Designing a nanobody against ribosome-binding factor A

The target is ribosome-binding factor A from Hydrogenothermaceae.

Target sequence: MREKSHRMEKVNSMLKKELSEIISEEIALSKDNFITVSFVDTTADLSEAQVFISALKDEEEILEVLNKQSGHIRYVLGKRIRIKKTPKLLFKKDIFELNISL

Starting nanobody, numbered sequentially along its chain: QVQLVESGGGSVQAGGSLRLSCAASGSISRFYVMAWFRQAPGKGREGVAVIANKTYYADAVKGRFTISQDNAKNTLYLQMNSLKPEDTAMYYCAAAATILLVSQTFDPDEYDYWGQGTQVTVSS

In silico complex, binder last:
């Protein structure tokens, strides 16, 4: 089933947009690098969100920093969104993006 | 391994301009973040300007100072315009070989490499 929950699709889409903006504003990358947020998978109770990312380079180091600083990123996210609860964030490597890009 | 050497400091009257340079002995393209810090007598080091994929400035210098880099020359610059007596300090070039949050870029403890400093003195 490609579309199971319209509400959760809207939440995931909003979080993807906001997290993409937050990461671009909060992480000091080298000039020619960038981070892509591929998709977000949020639990229905809004307690947790898995955030799948890729980067042009330094992907492991970026994941370490994002997860180490996930509390700070969550705090910034909470100031930007208008939903009942700001989920805890877990950043993961997007293996689907890697496979598609080949 | 990498050495950073500042130059371009000196004495200038208020309203004047100076351009600081920071020459690196190795390739600066491998650093994630470079920055200028300053330290007035009896005070801690404070961040002035930061360059990474974007540039960031302390509020006190915003609109007056411009950070830039030339990777081909392995050199970091700070153009300082409209100088004020409160800009008087020892200015340091710094570099981080690790990824930082933007909020961490003004924390001197997050930087791995430092120059010896160049003095800027602004008289009224």
């Amino acid at each position: 089933m490609r579309e199971k929950s319209h509400r959760m699709e809207k939440v995931n889409s909003m979080l993807k947009k906001e997290l993409s903006e937050i990461i671009s504003e909060e992480i000091a990358l080298s000039k020619d690098n960038f981070i892509t947020v591929s998709f977000v998978d949020t639990t229905a109770d809004l307690s947790e969100a898995q955030v799948f990312i890729s980067a042009l380079k330094d992907e492991e180091e970026i994941l370490e920093v994002l997860n180490k600083q996930s509390g700070h990123i969550r705090y910034v996210l909470g100031k930007r969104i208008r939903i009942k609860k700001t989920p805890k964030l877990l950043f993961k490597k997007d293996i689907f993006e890697l496979n598609i890009s080949l | 391994q990498v050495q950073l050497v500042e130059s371009g400091g000196g004495s200038v009257q208020a309203g004047g301009s100076l351009r600081l340079s920071c020459a690196a002995s190795g390739s600066i393209s491998r650093f994630y973040v470079m920055a200028w810090f300053r330290q007035a007598p009896g005070k801690g080091r404070e961040g002035v300007a930061v360059i990474a994929n974007k540039t960031y400035y302390a509020d006190a210098v915003k609109g007056r100072f411009t950070i830039s880099q030339d990777n081909a020359k392995n050199t970091l610059y700070l153009q300082m315009n409209s100088l004020k007596p409160e800009d008087t300090a020892m200015y340091y070039c710094a570099a981080a070989a690790t990824i930082l949050l933007v909020s961490q870029t003004f924390d001197p403890d997050e930087y791995d490499y430092w120059g010896q400093g160049t003095q800027v003195t602004v008289s009224s």

Every structure and binding outcome described here is computed rather than measured.

The first round changes the binder's alanine 52 to glycine, in CDR2, where the alanine rests against target Ala28. Predicted affinity increases, and this becomes the working design. Gly52 only grazes target Leu29, Ser30 and Lys31, while binder Val33 takes over the contact with Ala28. Removing the methyl group may let this target loop settle more closely against the nanobody.

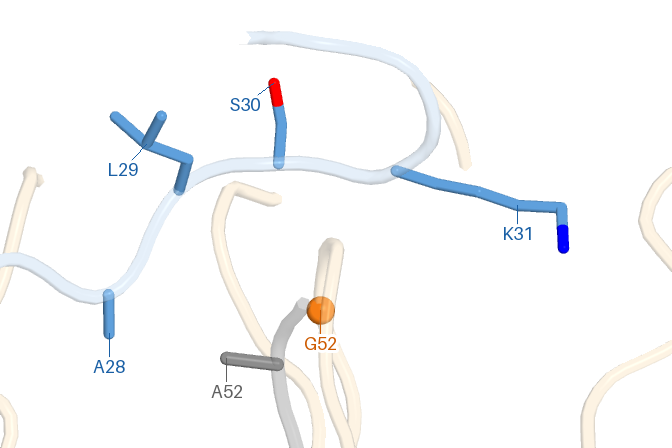
Alanine 52 to glycine, with the old side chain in gray, the new residue in orange, and target Ala28 to Lys31 in blue. These views use one predicted model apiece and draw its polar contacts as dashes; the text goes by what most predictions agree on, which may be fewer bonds.

Round two changes isoleucine 99 to serine in CDR3. The isoleucine lies against Glu61, Ile62 and Val65 on a target helix. Predicted binding is far weaker, and the mutation is dropped. No reliable pose emerges, probably because a small polar side chain cannot cover this largely nonpolar patch.

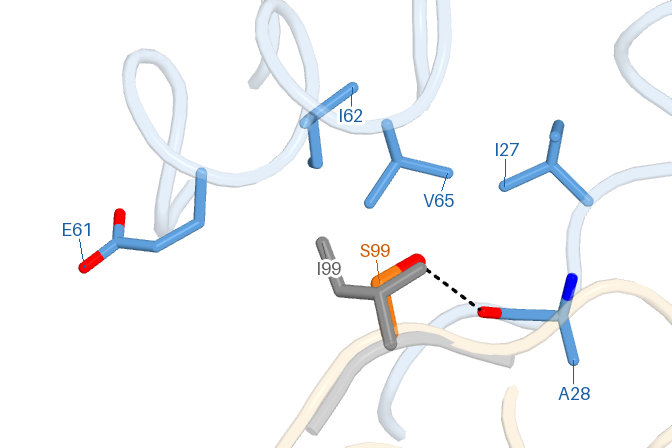
Isoleucine 99 to serine, beside target Glu61, Ile62 and Val65.

Round three combines tyrosine 32 to phenylalanine, asparagine 53 to tyrosine and isoleucine 99 to methionine. Tyr32, in CDR1, contacts target Ser30 and Asp58; Asn53, in CDR2, hydrogen-bonds to target Leu29; and Ile99 covers the helix. The variant scores far below the working design. Its placement is uncertain, and no single mutation can be blamed.

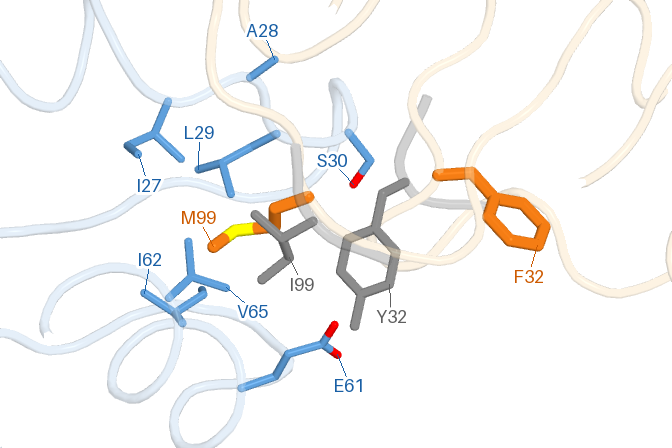
Isoleucine 99 to methionine and tyrosine 32 to phenylalanine, near target Ser30, Glu61, Ile62 and Val65.

Next comes asparagine 53 to glycine. Asn53 pairs backbone to backbone with target Leu29, and its side chain both touches that residue and hydrogen-bonds to its backbone. The mutation is predicted to weaken binding. Glycine keeps only the backbone pairing, which suggests that the side chain makes its own contribution.

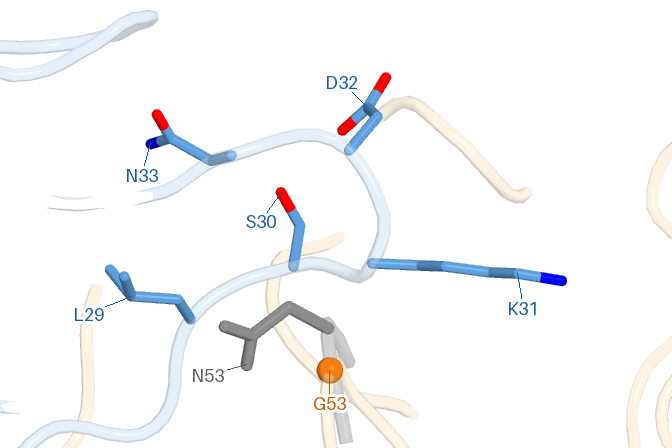
Asparagine 53 to glycine, along target Leu29 to Asn33.

Round five changes leucine 101 to glutamine, at a CDR3 position that leans on target Gln69. Predicted affinity decreases. The glutamine keeps the contact and even adds a hydrogen bond to Gln69, but that bond may not repay the cost of taking an amide out of water.

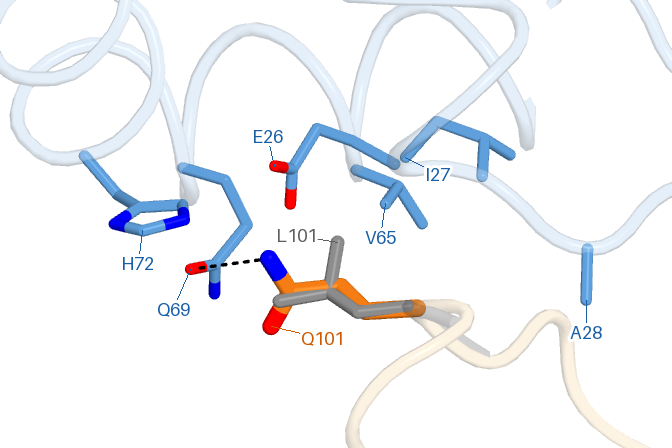
Leucine 101 to glutamine, near target Val65, Gln69 and His72.

Round six tries isoleucine 99 to tyrosine, at the contact with target Glu61, Ile62 and Val65. The variant scores below the working design. Tyrosine keeps Ile62 and Val65, loses Glu61, reaches Leu29 and Asp58, and hydrogen-bonds to Ser30, Asn33 and Asp58, while binder Leu101 gains target His72. More contacts need not mean a better fit: the compact, nonpolar isoleucine seems to suit this surface better.

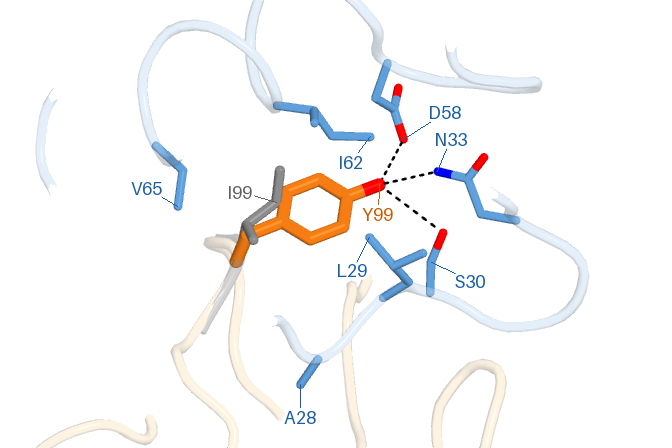
Isoleucine 99 to tyrosine, among target Leu29, Ser30, Asn33, Asp58, Ile62 and Val65.

Round seven changes leucine 100 to isoleucine in CDR3, where the backbone hydrogen-bonds to that of target Ala28. Predicted binding is weaker. The bond survives, and binder Asn53 gains one to the backbone of target Asn33, so the contacts do not explain the loss.

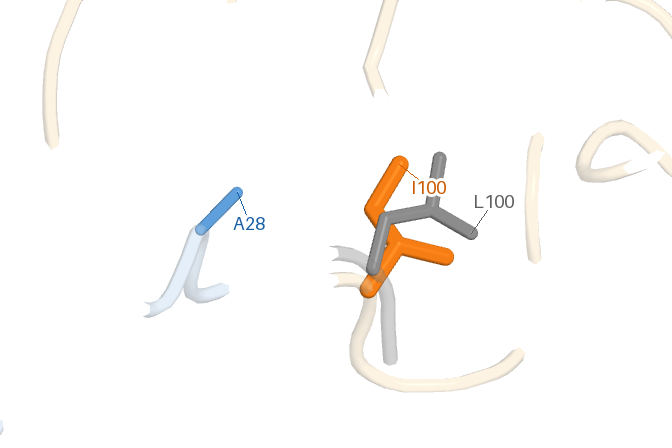
Leucine 100 to isoleucine, beside target Ala28.

Round eight joins asparagine 53 to glycine, leucine 101 to glutamate and valine 102 to phenylalanine. The first two positions contact target Leu29 and Gln69, respectively, and Val102 in CDR3 lies along target Glu26 to Ala28. Together the mutations are predicted to destabilize the complex greatly. No dependable pose is found. Gly53 is already unfavorable alone, but the shares of the other two are unknown.

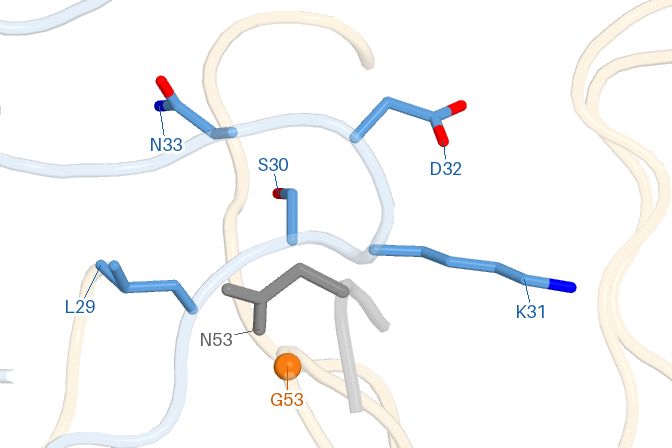
Asparagine 53 to glycine in the triple variant, with target Leu29 to Asn33.

Round nine changes only asparagine 53 to phenylalanine, at the hydrogen-bonded contact with target Leu29. Predicted affinity decreases sharply, and the binder cannot be placed with confidence. The ring lacks the amide's hydrogen bonding, as glycine does, and may also crowd the loop.

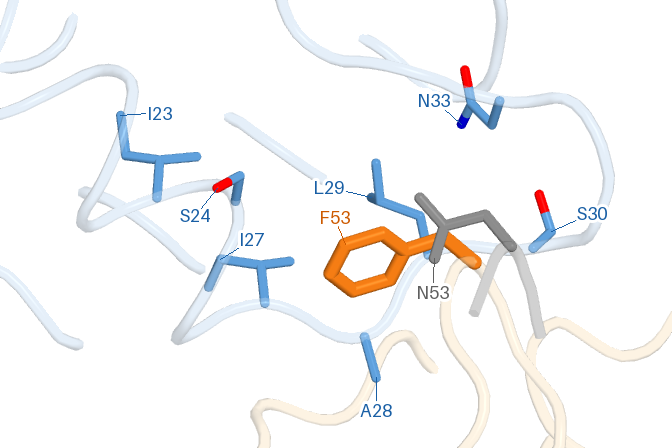
Asparagine 53 to phenylalanine, overlaid on the earlier design's pose near target Ser24, Leu29 and Asn33.

Round ten makes three mutations: valine 33 to alanine in CDR1, and lysine 54 to phenylalanine and tyrosine 56 to lysine in CDR2. Val33 sits against target Ala28, Tyr56 just brushes it, and Lys54 hydrogen-bonds to the backbone of target Ser24. Predicted binding is much weaker. With no trustworthy pose, lost packing and a lost hydrogen bond are only possible causes.

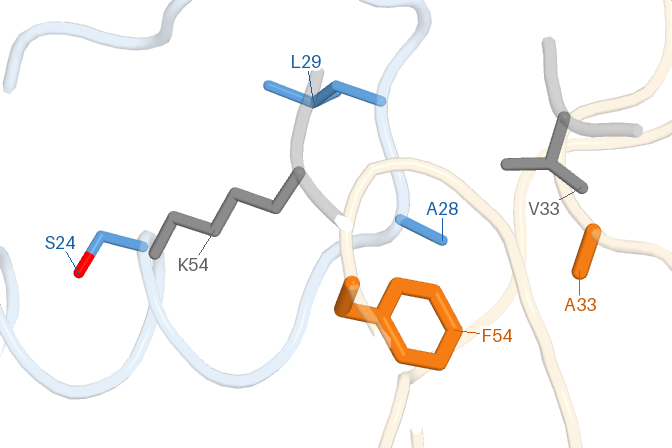
Lysine 54 to phenylalanine and valine 33 to alanine, with target Ser24, Ala28 and Leu29.

Round eleven changes threonine 98 to glutamate, at a CDR3 position with no lasting target contact. The variant scores above the working design, so Glu98 is carried forward with Gly52. The glutamate makes no lasting contact either. Binder Asn53 gains a hydrogen bond to the backbone of target Asn33, but that bond also accompanies the loss in round seven. The benefit may be indirect, through loop shape or charge.

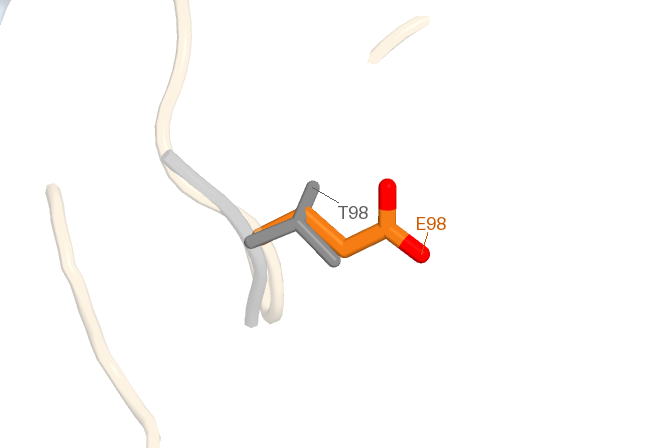
Threonine 98 to glutamate, with no target residue close enough to draw.

Round twelve combines glycine 52 to tyrosine, asparagine 53 to proline and leucine 100 to methionine. Gly52 skims target Leu29 to Lys31, Asn53 bonds to target Leu29, Ser30 and Asn33, and Leu100 pairs with target Ala28. The set is predicted to weaken binding severely and gives no clear pose. Proline has no backbone NH to donate and tyrosine needs room, though neither effect is isolated here.

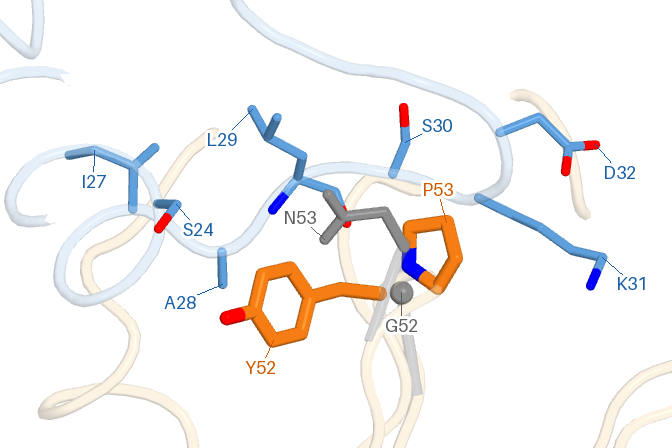
Asparagine 53 to proline and glycine 52 to tyrosine, overlaid on the earlier design's pose beside target Ile27 to Asp32.

Round thirteen tries tyrosine 32 to proline, asparagine 53 to tyrosine and leucine 101 to phenylalanine. Tyr32 pairs with the backbone of target Ser30 and touches Asp58, Asn53 holds the loop around Leu29, and Leu101 meets Gln69. The result scores far below the working design. Its geometry is unresolved, but a ring at position 53 is a plausible contributor, given round nine.

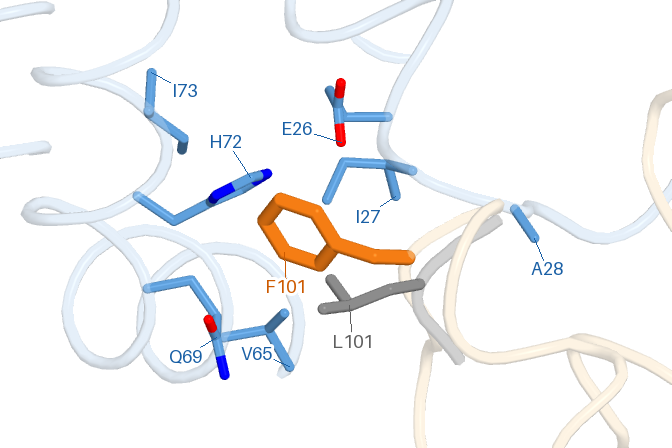
Leucine 101 to phenylalanine, near target Val65, Gln69, His72 and Ile73.

Round fourteen changes tyrosine 32 to phenylalanine, lysine 54 to arginine and leucine 101 to aspartate. On the target, Tyr32 contacts Ser30 and Asp58, Lys54 contacts Ser24, and Leu101 contacts Gln69. Predicted affinity decreases steeply, leaving no convincing pose. Aspartate is the most drastic chemical change, but the other two cannot be cleared.

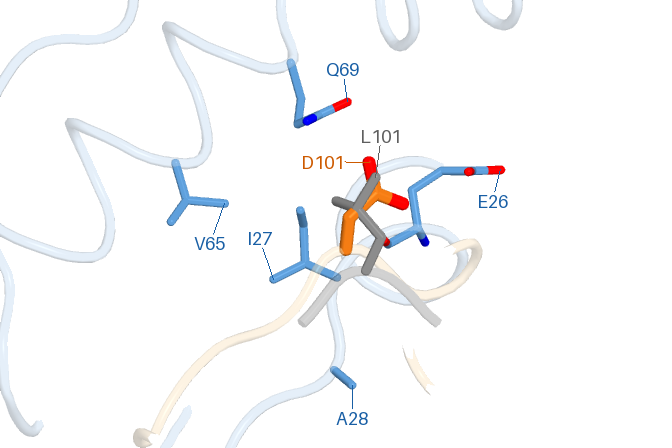
Leucine 101 to aspartate, near target Ile27, Val65 and Gln69.

Round fifteen changes valine 102 to asparagine. The valine lies along target Glu25 to Ala28 and pairs with the backbone of Glu26. The mutation is predicted to destabilize the complex substantially. Asparagine retains only the Glu26 contacts, and new hydrogen bonds from binder Lys54 to target Ser24 and from the backbone of binder Gln69 to target Lys31 do not compensate. Valine's broader nonpolar packing is probably what is missed.

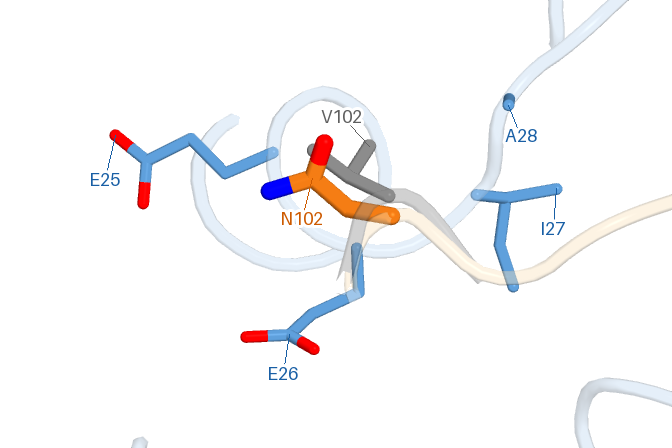
Valine 102 to asparagine, along target Glu25 to Ala28.

Round sixteen combines valine 33 to glycine, asparagine 53 to glycine and lysine 54 to phenylalanine. The old residues contact target Ala28, the loop around Leu29, and Ser24, respectively. Predicted binding is far weaker. The pose is uncertain, perhaps because several side-chain contacts are removed at once.

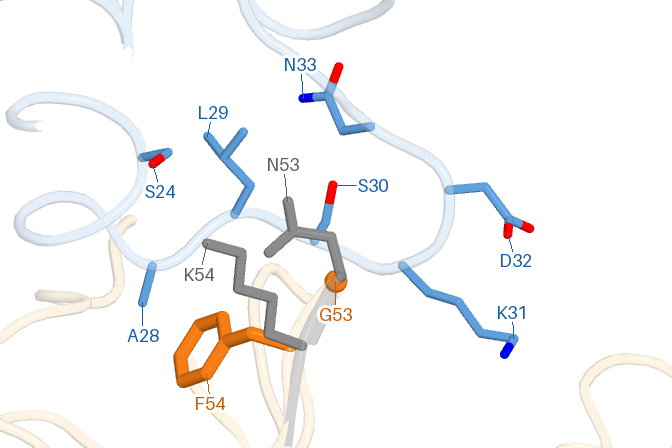
Asparagine 53 to glycine and lysine 54 to phenylalanine, overlaid on the earlier design's pose near target Ser24, Leu29 and Asn33.

Round seventeen brings tyrosine 32 to lysine, alanine 96 to serine and aspartate 112 to asparagine. Tyr32 contacts target Ser30 and Asp58, while the other two, in CDR3, have no persistent target contact. The combination is predicted to strengthen binding and becomes the working design. Lys32 loses the backbone bond to Ser30 but rests against Ser30 and Asp58 and forms salt bridges with target Asp58 and Glu61. Ser96 and Asn112 still lack steady contacts. Charge pairing is a likely explanation, although the lysine is never tested alone.

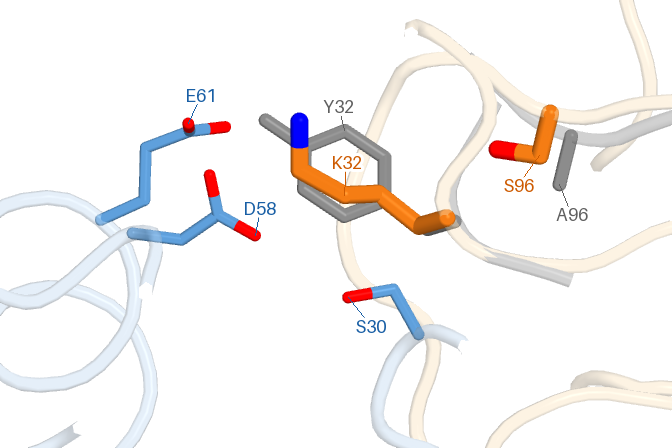
Tyrosine 32 to lysine and alanine 96 to serine, with target Ser30, Asp58 and Glu61.

Round eighteen changes leucine 101 to valine, at the contact with target Gln69. Predicted affinity decreases. Valine still touches Gln69, so the contacts give no clear reason. Taken with round five, the result suggests that both leucine's length and its nonpolar character matter.

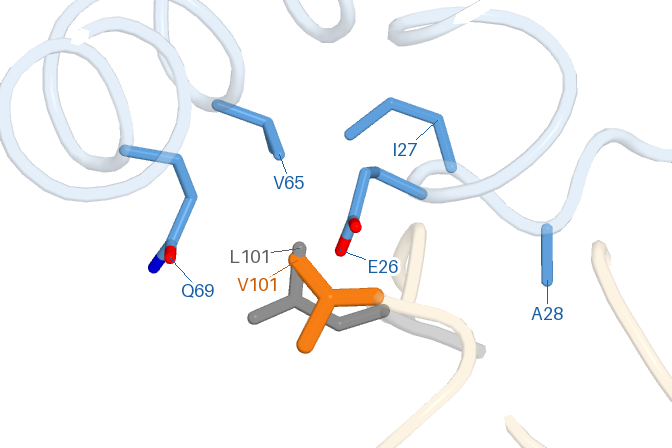
Leucine 101 to valine, near target Ile27, Val65 and Gln69.

Round nineteen changes alanine 97 to lysine in CDR3, where the alanine lightly touches target Glu61. The variant scores below the working design. The lysine finds no stable target partner despite the nearby acid, and its bulk may disturb the binder's loop.

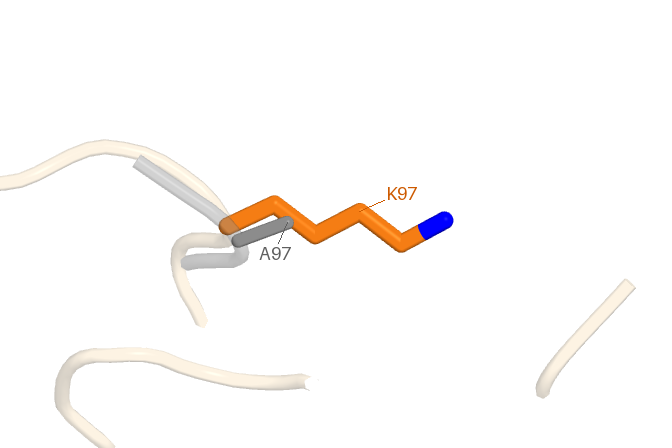
Alanine 97 to lysine, with no target residue close enough to draw.

The best design overall is the one from round seventeen, which carries Lys32, Gly52, Ser96, Glu98 and Asn112. It scores far above the starting nanobody, and its interface is predicted with confidence.

Final sequence: QVQLVESGGGSVQAGGSLRLSCAASGSISRFKVMAWFRQAPGKGREGVAVIGNKTYYADAVKGRFTISQDNAKNTLYLQMNSLKPEDTAMYYCAASAEILLVSQTFDPDEYNYWGQGTQVTVSS

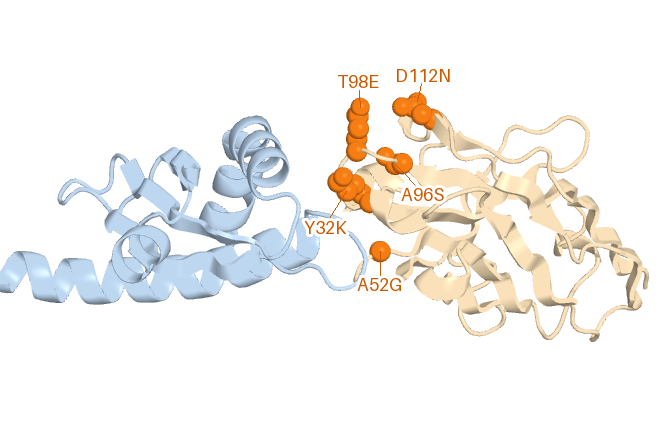
The whole final complex, with the target in pale blue, the binder in pale orange, and side chains that differ from the start as orange spheres.

The predictions favor a binder that pairs with the target's backbone, using binder positions 102, 100 and 53 against target Glu26, Ala28 and Leu29. Along this stretch they prefer glycine to alanine at 52, leucine to isoleucine at 100, and a hydrogen-bonding asparagine at 53. Binder Val33 and Lys54 add contacts with target Ala28 and Ser24, though neither is varied alone.

They also favor aliphatic side chains in CDR3: Ile99 against target Glu61, Ile62 and Val65, Leu101 against target Gln69, and Val102 along target Glu26 to Ala28. A positive charge at binder position 32 appears to suit target Asp58 and Glu61, with the caveat that it arrives with two other mutations. The changes to avoid, on these predictions, are polar replacements at 99, 101 or 102, a shorter side chain at 101, glycine or an aromatic ring at 53, and lysine at 97.